# Fitting an antibody to an alphaproteobacterial protein

The target is a conserved protein from Alphaproteobacteria, possibly a single domain of it: MDGMTLNDFILQEPIWLRSWLFWLMFINTASILFAFTRQEAHWVLTAWLANLLFMPMLFAEFGYTRILGLSHIVFWTPLLVYLWRRRAGIELRSISGAYLWALFASNGLSLVIDYIDLARYLAGDGALT

The starting binder is an antibody Fv: VH: QVQLVQSGAEVKKPGASVKVSCKAFGYSFILHYIHWVRQAPGQGLEWVGWILPYNGIANYAQKFQGRVTMTRDTSISTAYMELSRLRSDDTAVYYCAREKWFFITLDIWGQGTMVTVSS VL: DIQMTQSPSSVSASVGDRVTIACRASESVGGFLNWYQQRPGKAPQLLIYAASTLQSGVPSRFSGSGSGTDFTLTINSLQPEDFATYYCQQDATDPYTFGGGTKLEIK

Modelled complex:
Amino acid sequence: MDGMTLNDFILQEPIWLRSWLFWLMFINTASILFAFTRQEAHWVLTAWLANLLFMPMLFAEFGYTRILGLSHIVFWTPLLVYLWRRRAGIELRSISGAYLWALFASNGLSLVIDYIDLARYLAGDGALT
Amino acid sequence: QVQLVQSGAEVKKPGASVKVSCKAFGYSFILHYIHWVRQAPGQGLEWVGWILPYNGIANYAQKFQGRVTMTRDTSISTAYMELSRLRSDDTAVYYCAREKWFFITLDIWGQGTMVTVSS
Amino acid sequence: DIQMTQSPSSVSASVGDRVTIACRASESVGGFLNWYQQRPGKAPQLLIYAASTLQSGVPSRFSGSGSGTDFTLTINSLQPEDFATYYCQQDATDPYTFGGGTKLEIK
Repeated sequence: MDGMTLNDFILQEPIWLRSWLFWLMFINTASILFAFTRQEAHWVLTAWLANLLFMPMLFAEFGYTRILGLSHIVFWTPLLVYLWRRRAGIELRSISGAYLWALFASNGLSLVIDYIDLARYLAGDGALT
Repeated sequence: QVQLVQSGAEVKKPGASVKVSCKAFGYSFILHYIHWVRQAPGQGLEWVGWILPYNGIANYAQKFQGRVTMTRDTSISTAYMELSRLRSDDTAVYYCAREKWFFITLDIWGQGTMVTVSS
Repeated sequence: DIQMTQSPSSVSASVGDRVTIACRASESVGGFLNWYQQRPGKAPQLLIYAASTLQSGVPSRFSGSGSGTDFTLTINSLQPEDFATYYCQQDATDPYTFGGGTKLEIK
């Protein structure tokens, strides 16, 4: 138990989950490409950086459990509310707009799962086996 | 400092068009949405629309759809609002205002441009 | 469109009074409500955003409260410079509509 990193636990998951997590890391990190020209992408990057700091703290305190989704809930819930309110300015026909809609969909799907995981954790089913 | 400076007052006849300018100083023009809000004499504030200077995408209140065009010139940090087919009830002070960073709130306002429509 | 109704439309008060201005939305706007002050002949100025957060430089005698459909601006210990017209604005969904305004006059 001691000495296993969060990454070590993730590497033991099925390929489909590892691929999904890589995609989430990629799409959120790609906000760097737009963060200094679009306000929306700036906040995607900010929320992602906050996740990168908060997730390891949750892991250190609670281990590899379903509570880890709380990091996404705390930062991506207000982010997606913001993006939804901005949707008139997020045009699908541009590269930056297409990126932001892909990001919204990806983080939104993750949040559905994260809220389910939180509910399961609070019900006593917290282990990620 | 951070400010928005608008073009001078205009007097127009019904059926004409007006183009009001709004020049930004002291901040990154490309990053902040610019809203346009008007106020008829003795009346309240009415939201006209916004423009995103980064890409020029604009969104208008339905009341103005088809008569208003919002544009910008990023090389001179200037936003524009053009209102066509003017009527006497378009007589108002037209304000540009900068959206606050992150929030949809208007923290910096231009001084206003009086547009008078009369025969 | 979300209609914003302010009450009262005008109020007379004396320096030192406590004044309360109401703003009601026709449907829920959550906490997405702003307050502006407009002095005669001047552009509006932001007072409060996110229902209750004071803009930088705004005196602490101003406070905002409420959520959903009912919001209140309160001015504690009214000062001479506070005689102006106050507007609420929802920013939950476009068009970002304003209230009709409340004119605060000296008694």

The largely helical site spans target residues Ala35 to Trp43 and parts of Pro78 to Ser96. Binder residues are marked HC (heavy chain) or LC (light chain) and numbered sequentially along each chain; unmarked residues are the target's. All structures here are computer models, and the binding outcomes are predicted from them rather than measured. Each candidate mutates the best design so far, called the template.

## 1. HC tyrosine 54 to leucine

HC Tyr54, in CDR-H2, rests against Thr37 and Arg38. What does leucine do there?

Result: Predicted binding is essentially unchanged, so the template stays. Leucine touches the same residues, suggesting that this packing needs no aromatic ring.

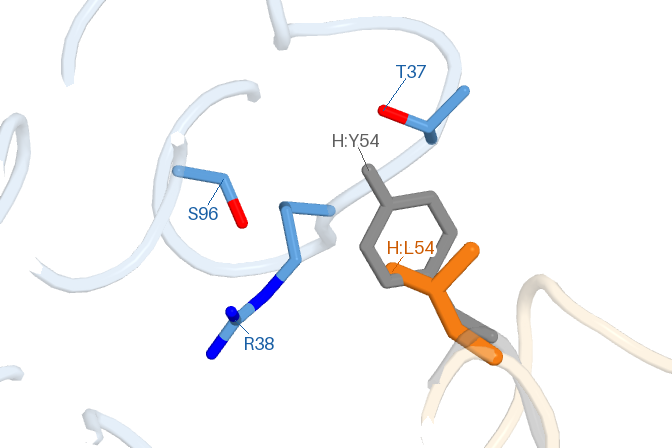
HC tyrosine 54 (gray) to leucine (orange), with target Thr37, Arg38 and Ser96 in blue. In every panel, a dashed line is a polar contact in that particular model; only those that persist from model to model count as bonds in the text.

## 2. HC tyrosine 33 to lysine

In CDR-H1, HC Tyr33 hydrogen-bonds to Glu40 and packs against both Glu40 and Arg86. How does lysine compare?

Result: The candidate is predicted to bind far more weakly. The lysine cannot be placed reliably, but losing the ring and adding positive charge near Arg86 may outweigh any attraction to Glu40.

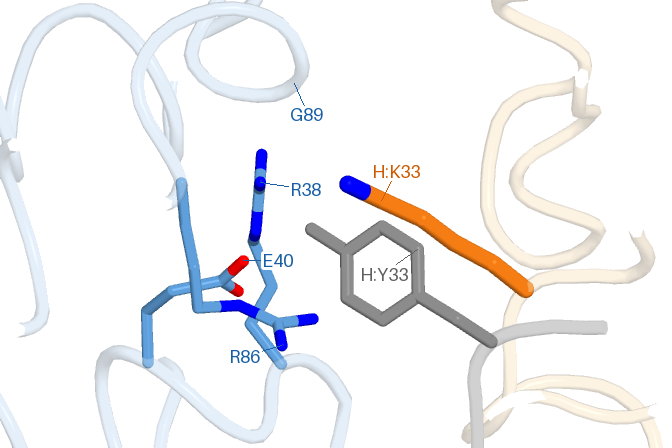
HC tyrosine 33 to lysine, with Arg38, Glu40, Arg86 and Gly89.

## 3. LC aspartate 91 to tyrosine

LC Asp91, in CDR-L3, holds Arg85 through a salt bridge and a backbone hydrogen bond. What if it becomes aromatic?

Result: Predicted binding is greatly reduced. Tyrosine's position is uncertain, though a neutral side chain cannot form the salt bridge, which is the likely cost.

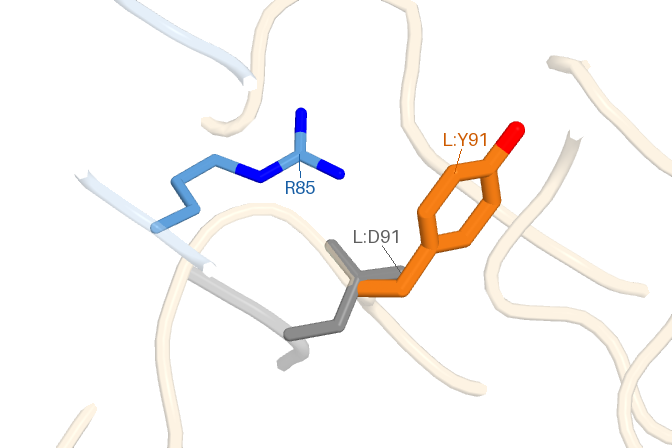
LC aspartate 91 to tyrosine, beside Arg85.

## 4. LC threonine 93 to tyrosine

LC Thr93, in the same loop, makes no consistent target contact. Does a larger side chain matter?

Result: The mutation is expected to reduce affinity. With no dependable placement for the ring, the contacts do not explain why.

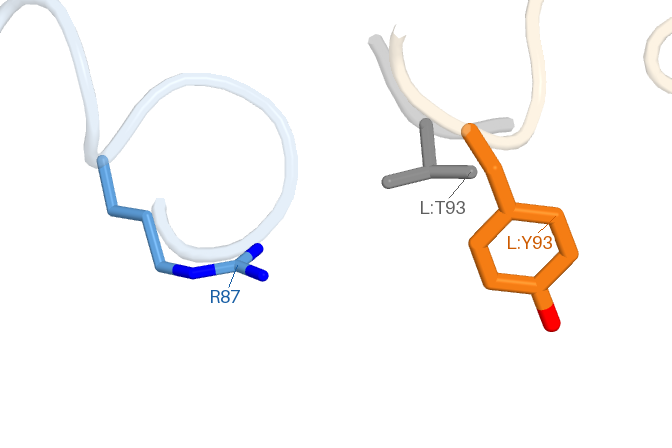
LC threonine 93 to tyrosine, with Arg87.

## 5. HC asparagine 55 to leucine

HC Asn55, in CDR-H2, only grazes Arg38 and Gly89. How does a hydrophobic residue of similar size fare?

Result: Predicted binding is much weaker. Leucine's contacts are unresolved, but it may suit these polar surroundings or the loop's shape poorly.

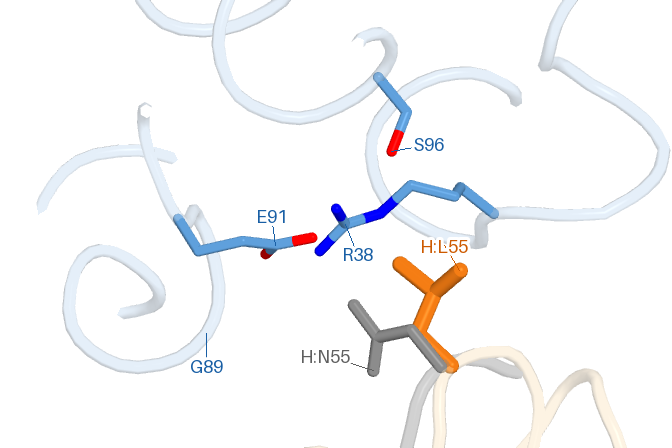
HC asparagine 55 to leucine, overlaid on the template's pose, with Arg38, Gly89, Glu91 and Ser96.

## 6. HC isoleucine 57 to phenylalanine

Further along CDR-H2, HC Ile57 leans on Glu91. What does a ring change?

Result: Predicted affinity is about the same. Phenylalanine reaches Gly89 as well as Glu91, apparently to little effect.

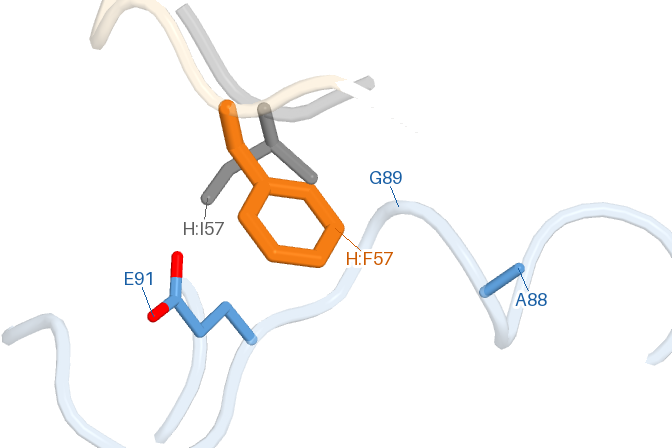
HC isoleucine 57 to phenylalanine, with Ala88, Gly89 and Glu91.

## 7. HC isoleucine 57 to tryptophan

The template still has HC Ile57 against Glu91. What about a larger ring that can donate a hydrogen bond?

Result: Again, predicted binding hardly moves. Tryptophan touches Gly89 and Glu91 and hydrogen-bonds to the Ala88 backbone, so extra contacts alone need not improve a design.

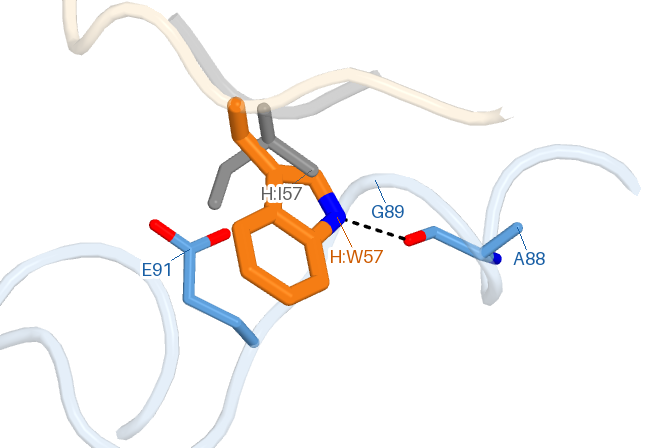
HC isoleucine 57 to tryptophan, with Ala88, Gly89 and Glu91.

## 8. HC isoleucine 104 to glutamine

HC Ile104, in CDR-H3, lies against Arg85 and Arg86. How does a polar amide suit them?

Result: The candidate is predicted to bind more weakly. Glutamine's placement is unclear; the arginines' hydrocarbon stems may prefer a nonpolar neighbor.

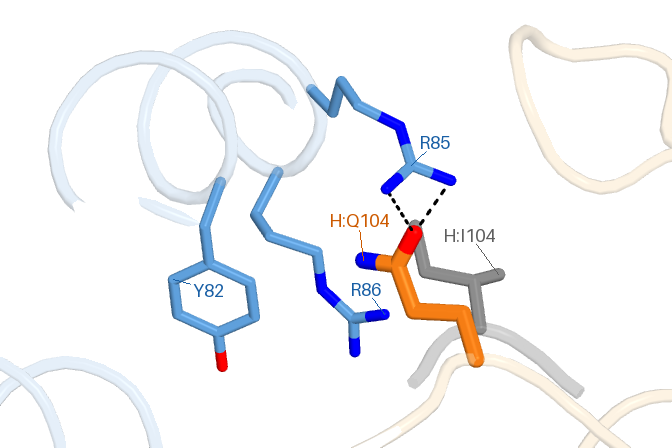
HC isoleucine 104 to glutamine, with Tyr82, Arg85 and Arg86.

## 9. HC serine 28 to threonine

HC Ser28, in CDR-H1, has no lasting contact with the target. What does an added methyl group do?

Result: Predicted binding is effectively unchanged, probably because threonine does not engage the target either.

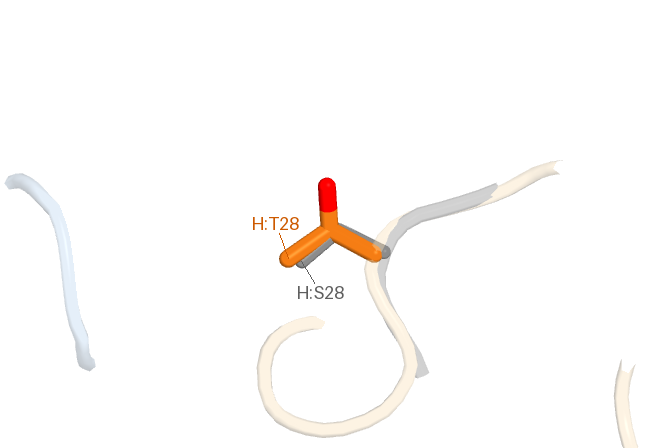
HC serine 28 to threonine, with no target residue close enough to show.

## 10. HC asparagine 55 to aspartate

HC Asn55 sits just within reach of Arg38 and Gly89. What happens with a negative charge?

Result: Predicted affinity holds level, and the starting design remains the template. Aspartate forms a salt bridge with Arg38, perhaps offset by the cost of shedding water. Taken with leucine's result, this suggests that a small polar side chain matters more than charge.

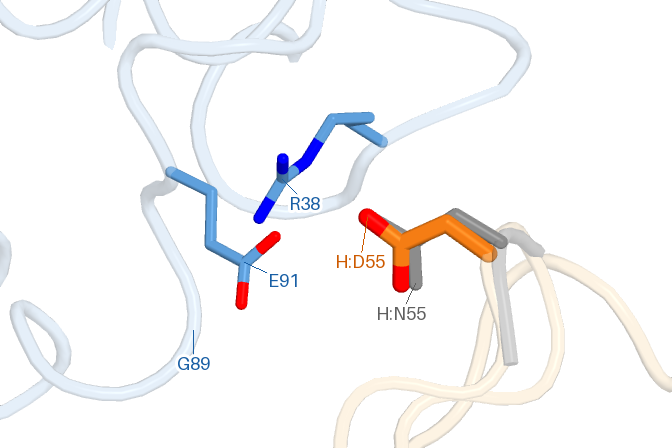
HC asparagine 55 to aspartate, with Arg38, Gly89 and Glu91.

## 11. HC tyrosine 54 to asparagine

HC Tyr54 covers Thr37 and Arg38. How does a short amide compare?

Result: Predicted binding is improved, and this candidate becomes the template. Asparagine still packs against Arg38 and hydrogen-bonds to the Thr37 backbone. Leucine's side chain cannot make that bond, which may be why it merely matches tyrosine.

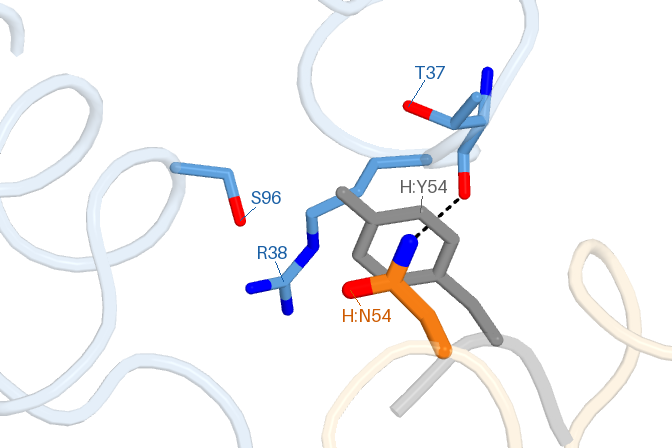
HC tyrosine 54 to asparagine, with Thr37, Arg38 and Ser96.

## 12. LC phenylalanine 32 to arginine

LC Phe32, in CDR-L1, presses against Arg85. What does arginine do in its place?

Result: A large drop in affinity is predicted. The new side chain's position is uncertain, but it probably trades favorable aromatic packing for repulsion between like charges.

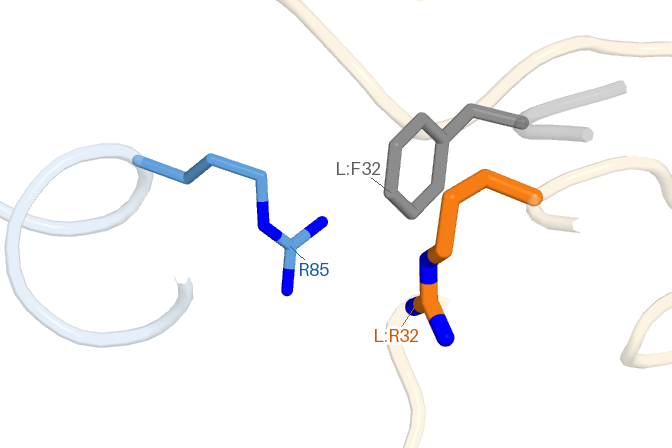
LC phenylalanine 32 to arginine, beside Arg85.

## 13. LC aspartate 91 to arginine

LC Asp91 makes its salt bridge and backbone hydrogen bond to Arg85. What follows from reversing its charge?

Result: Predicted binding is far weaker, with no reliable placement for the arginine. As with tyrosine, the lost salt bridge is the likely cause, here perhaps joined by repulsion.

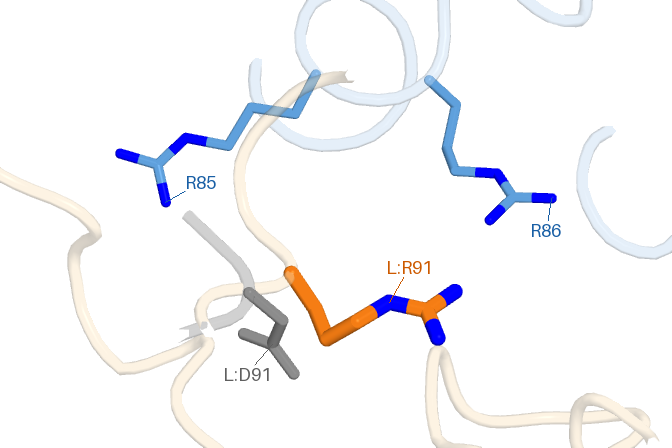
LC aspartate 91 to arginine, with Arg85 and Arg86.

## 14. HC leucine 52 to asparagine

HC Leu52, in CDR-H2, lightly brushes Arg38 and Gly89. How does a polar residue of similar size fare?

Result: The candidate is predicted to bind much more tightly and becomes the template, retaining HC Asn54. The new asparagine hydrogen-bonds to the Gly89 backbone, plausibly satisfying a polar group that leucine cannot. Elsewhere, HC Tyr33 loses its packing against Arg86, while HC Ile104 picks up an Arg85 contact also seen in the starting design.

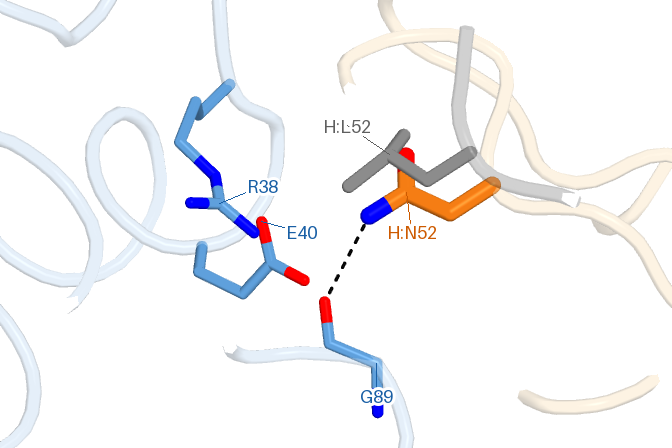
HC leucine 52 to asparagine, with Arg38, Glu40 and Gly89.

## 15. HC tryptophan 101 to glycine

HC Trp101, in CDR-H3, lies across Gln39, His42 and Trp43. What happens without its side chain?

Result: The mutation is expected to enhance affinity and is kept. Glycine only skims Gln39 and Trp43, but HC Tyr33 gains packing against Gln39 and Glu40. HC Leu31 now reaches Phe36, though it loses a backbone hydrogen bond to Gln39. Removing the bulky ring may let the neighboring loop settle more favorably.

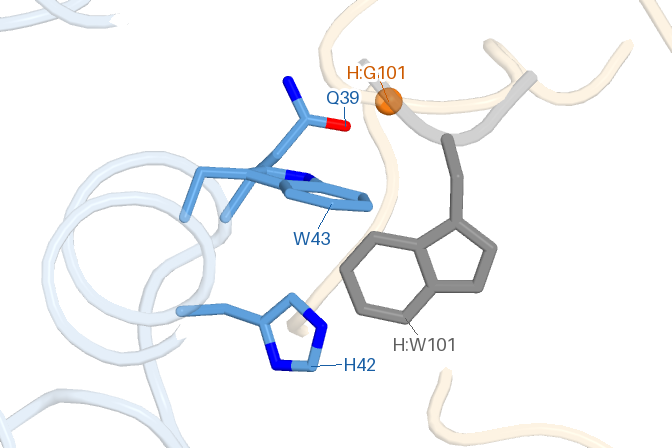
HC tryptophan 101 to glycine, with Gln39, His42 and Trp43.

## The best design

The top-ranked candidate carries HC Asn52, HC Asn54 and HC Gly101. Its predicted binding is far stronger than the starting design's, and its interface is modeled with confidence.

Its sequence is: VH: QVQLVQSGAEVKKPGASVKVSCKAFGYSFILHYIHWVRQAPGQGLEWVGWINPNNGIANYAQKFQGRVTMTRDTSISTAYMELSRLRSDDTAVYYCAREKGFFITLDIWGQGTMVTVSS VL: DIQMTQSPSSVSASVGDRVTIACRASESVGGFLNWYQQRPGKAPQLLIYAASTLQSGVPSRFSGSGSGTDFTLTINSLQPEDFATYYCQQDATDPYTFGGGTKLEIK

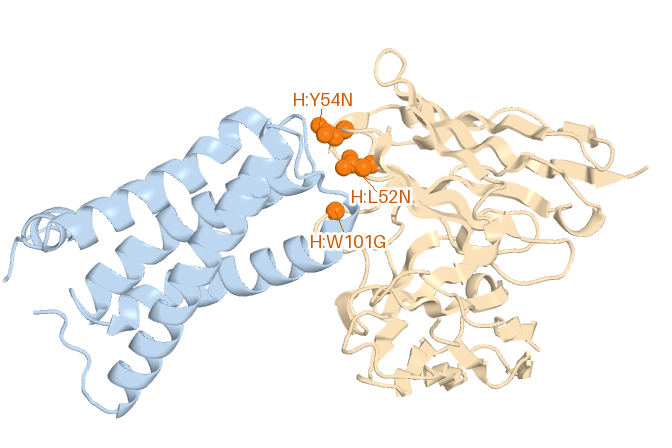
The final complex, with the target pale blue, the binder pale orange and the mutated side chains as orange spheres.

## What this target wants

The predictions favor small polar side chains in CDR-H2. In the best design, HC Asn52 and HC Asn55 hydrogen-bond to the Gly89 backbone, and HC Asn54 to that of Thr37. Aspartate is tolerated at HC 55, but leucine trails asparagine at all three positions.

Around Arg85, they favor an acid at LC 91, an aromatic ring at LC 32 and a hydrophobic side chain at HC 104. Tyrosine at HC 33 supplies packing and a hydrogen bond to Glu40. The modeled interface also includes HC Glu99 paired with Arg86, HC Trp50 against Ala88 and Gly89, and HC Phe102 against Trp43, Pro78 and Tyr82, though no candidate tests these.

The models argue against positive charge at HC 33, LC 32 and LC 91, all near target arginines, and against tyrosine at LC 91 or LC 93. Nor do they reward bulk for its own sake: larger rings at HC 57 leave predicted binding about level, and at HC 101 glycine is favored over tryptophan.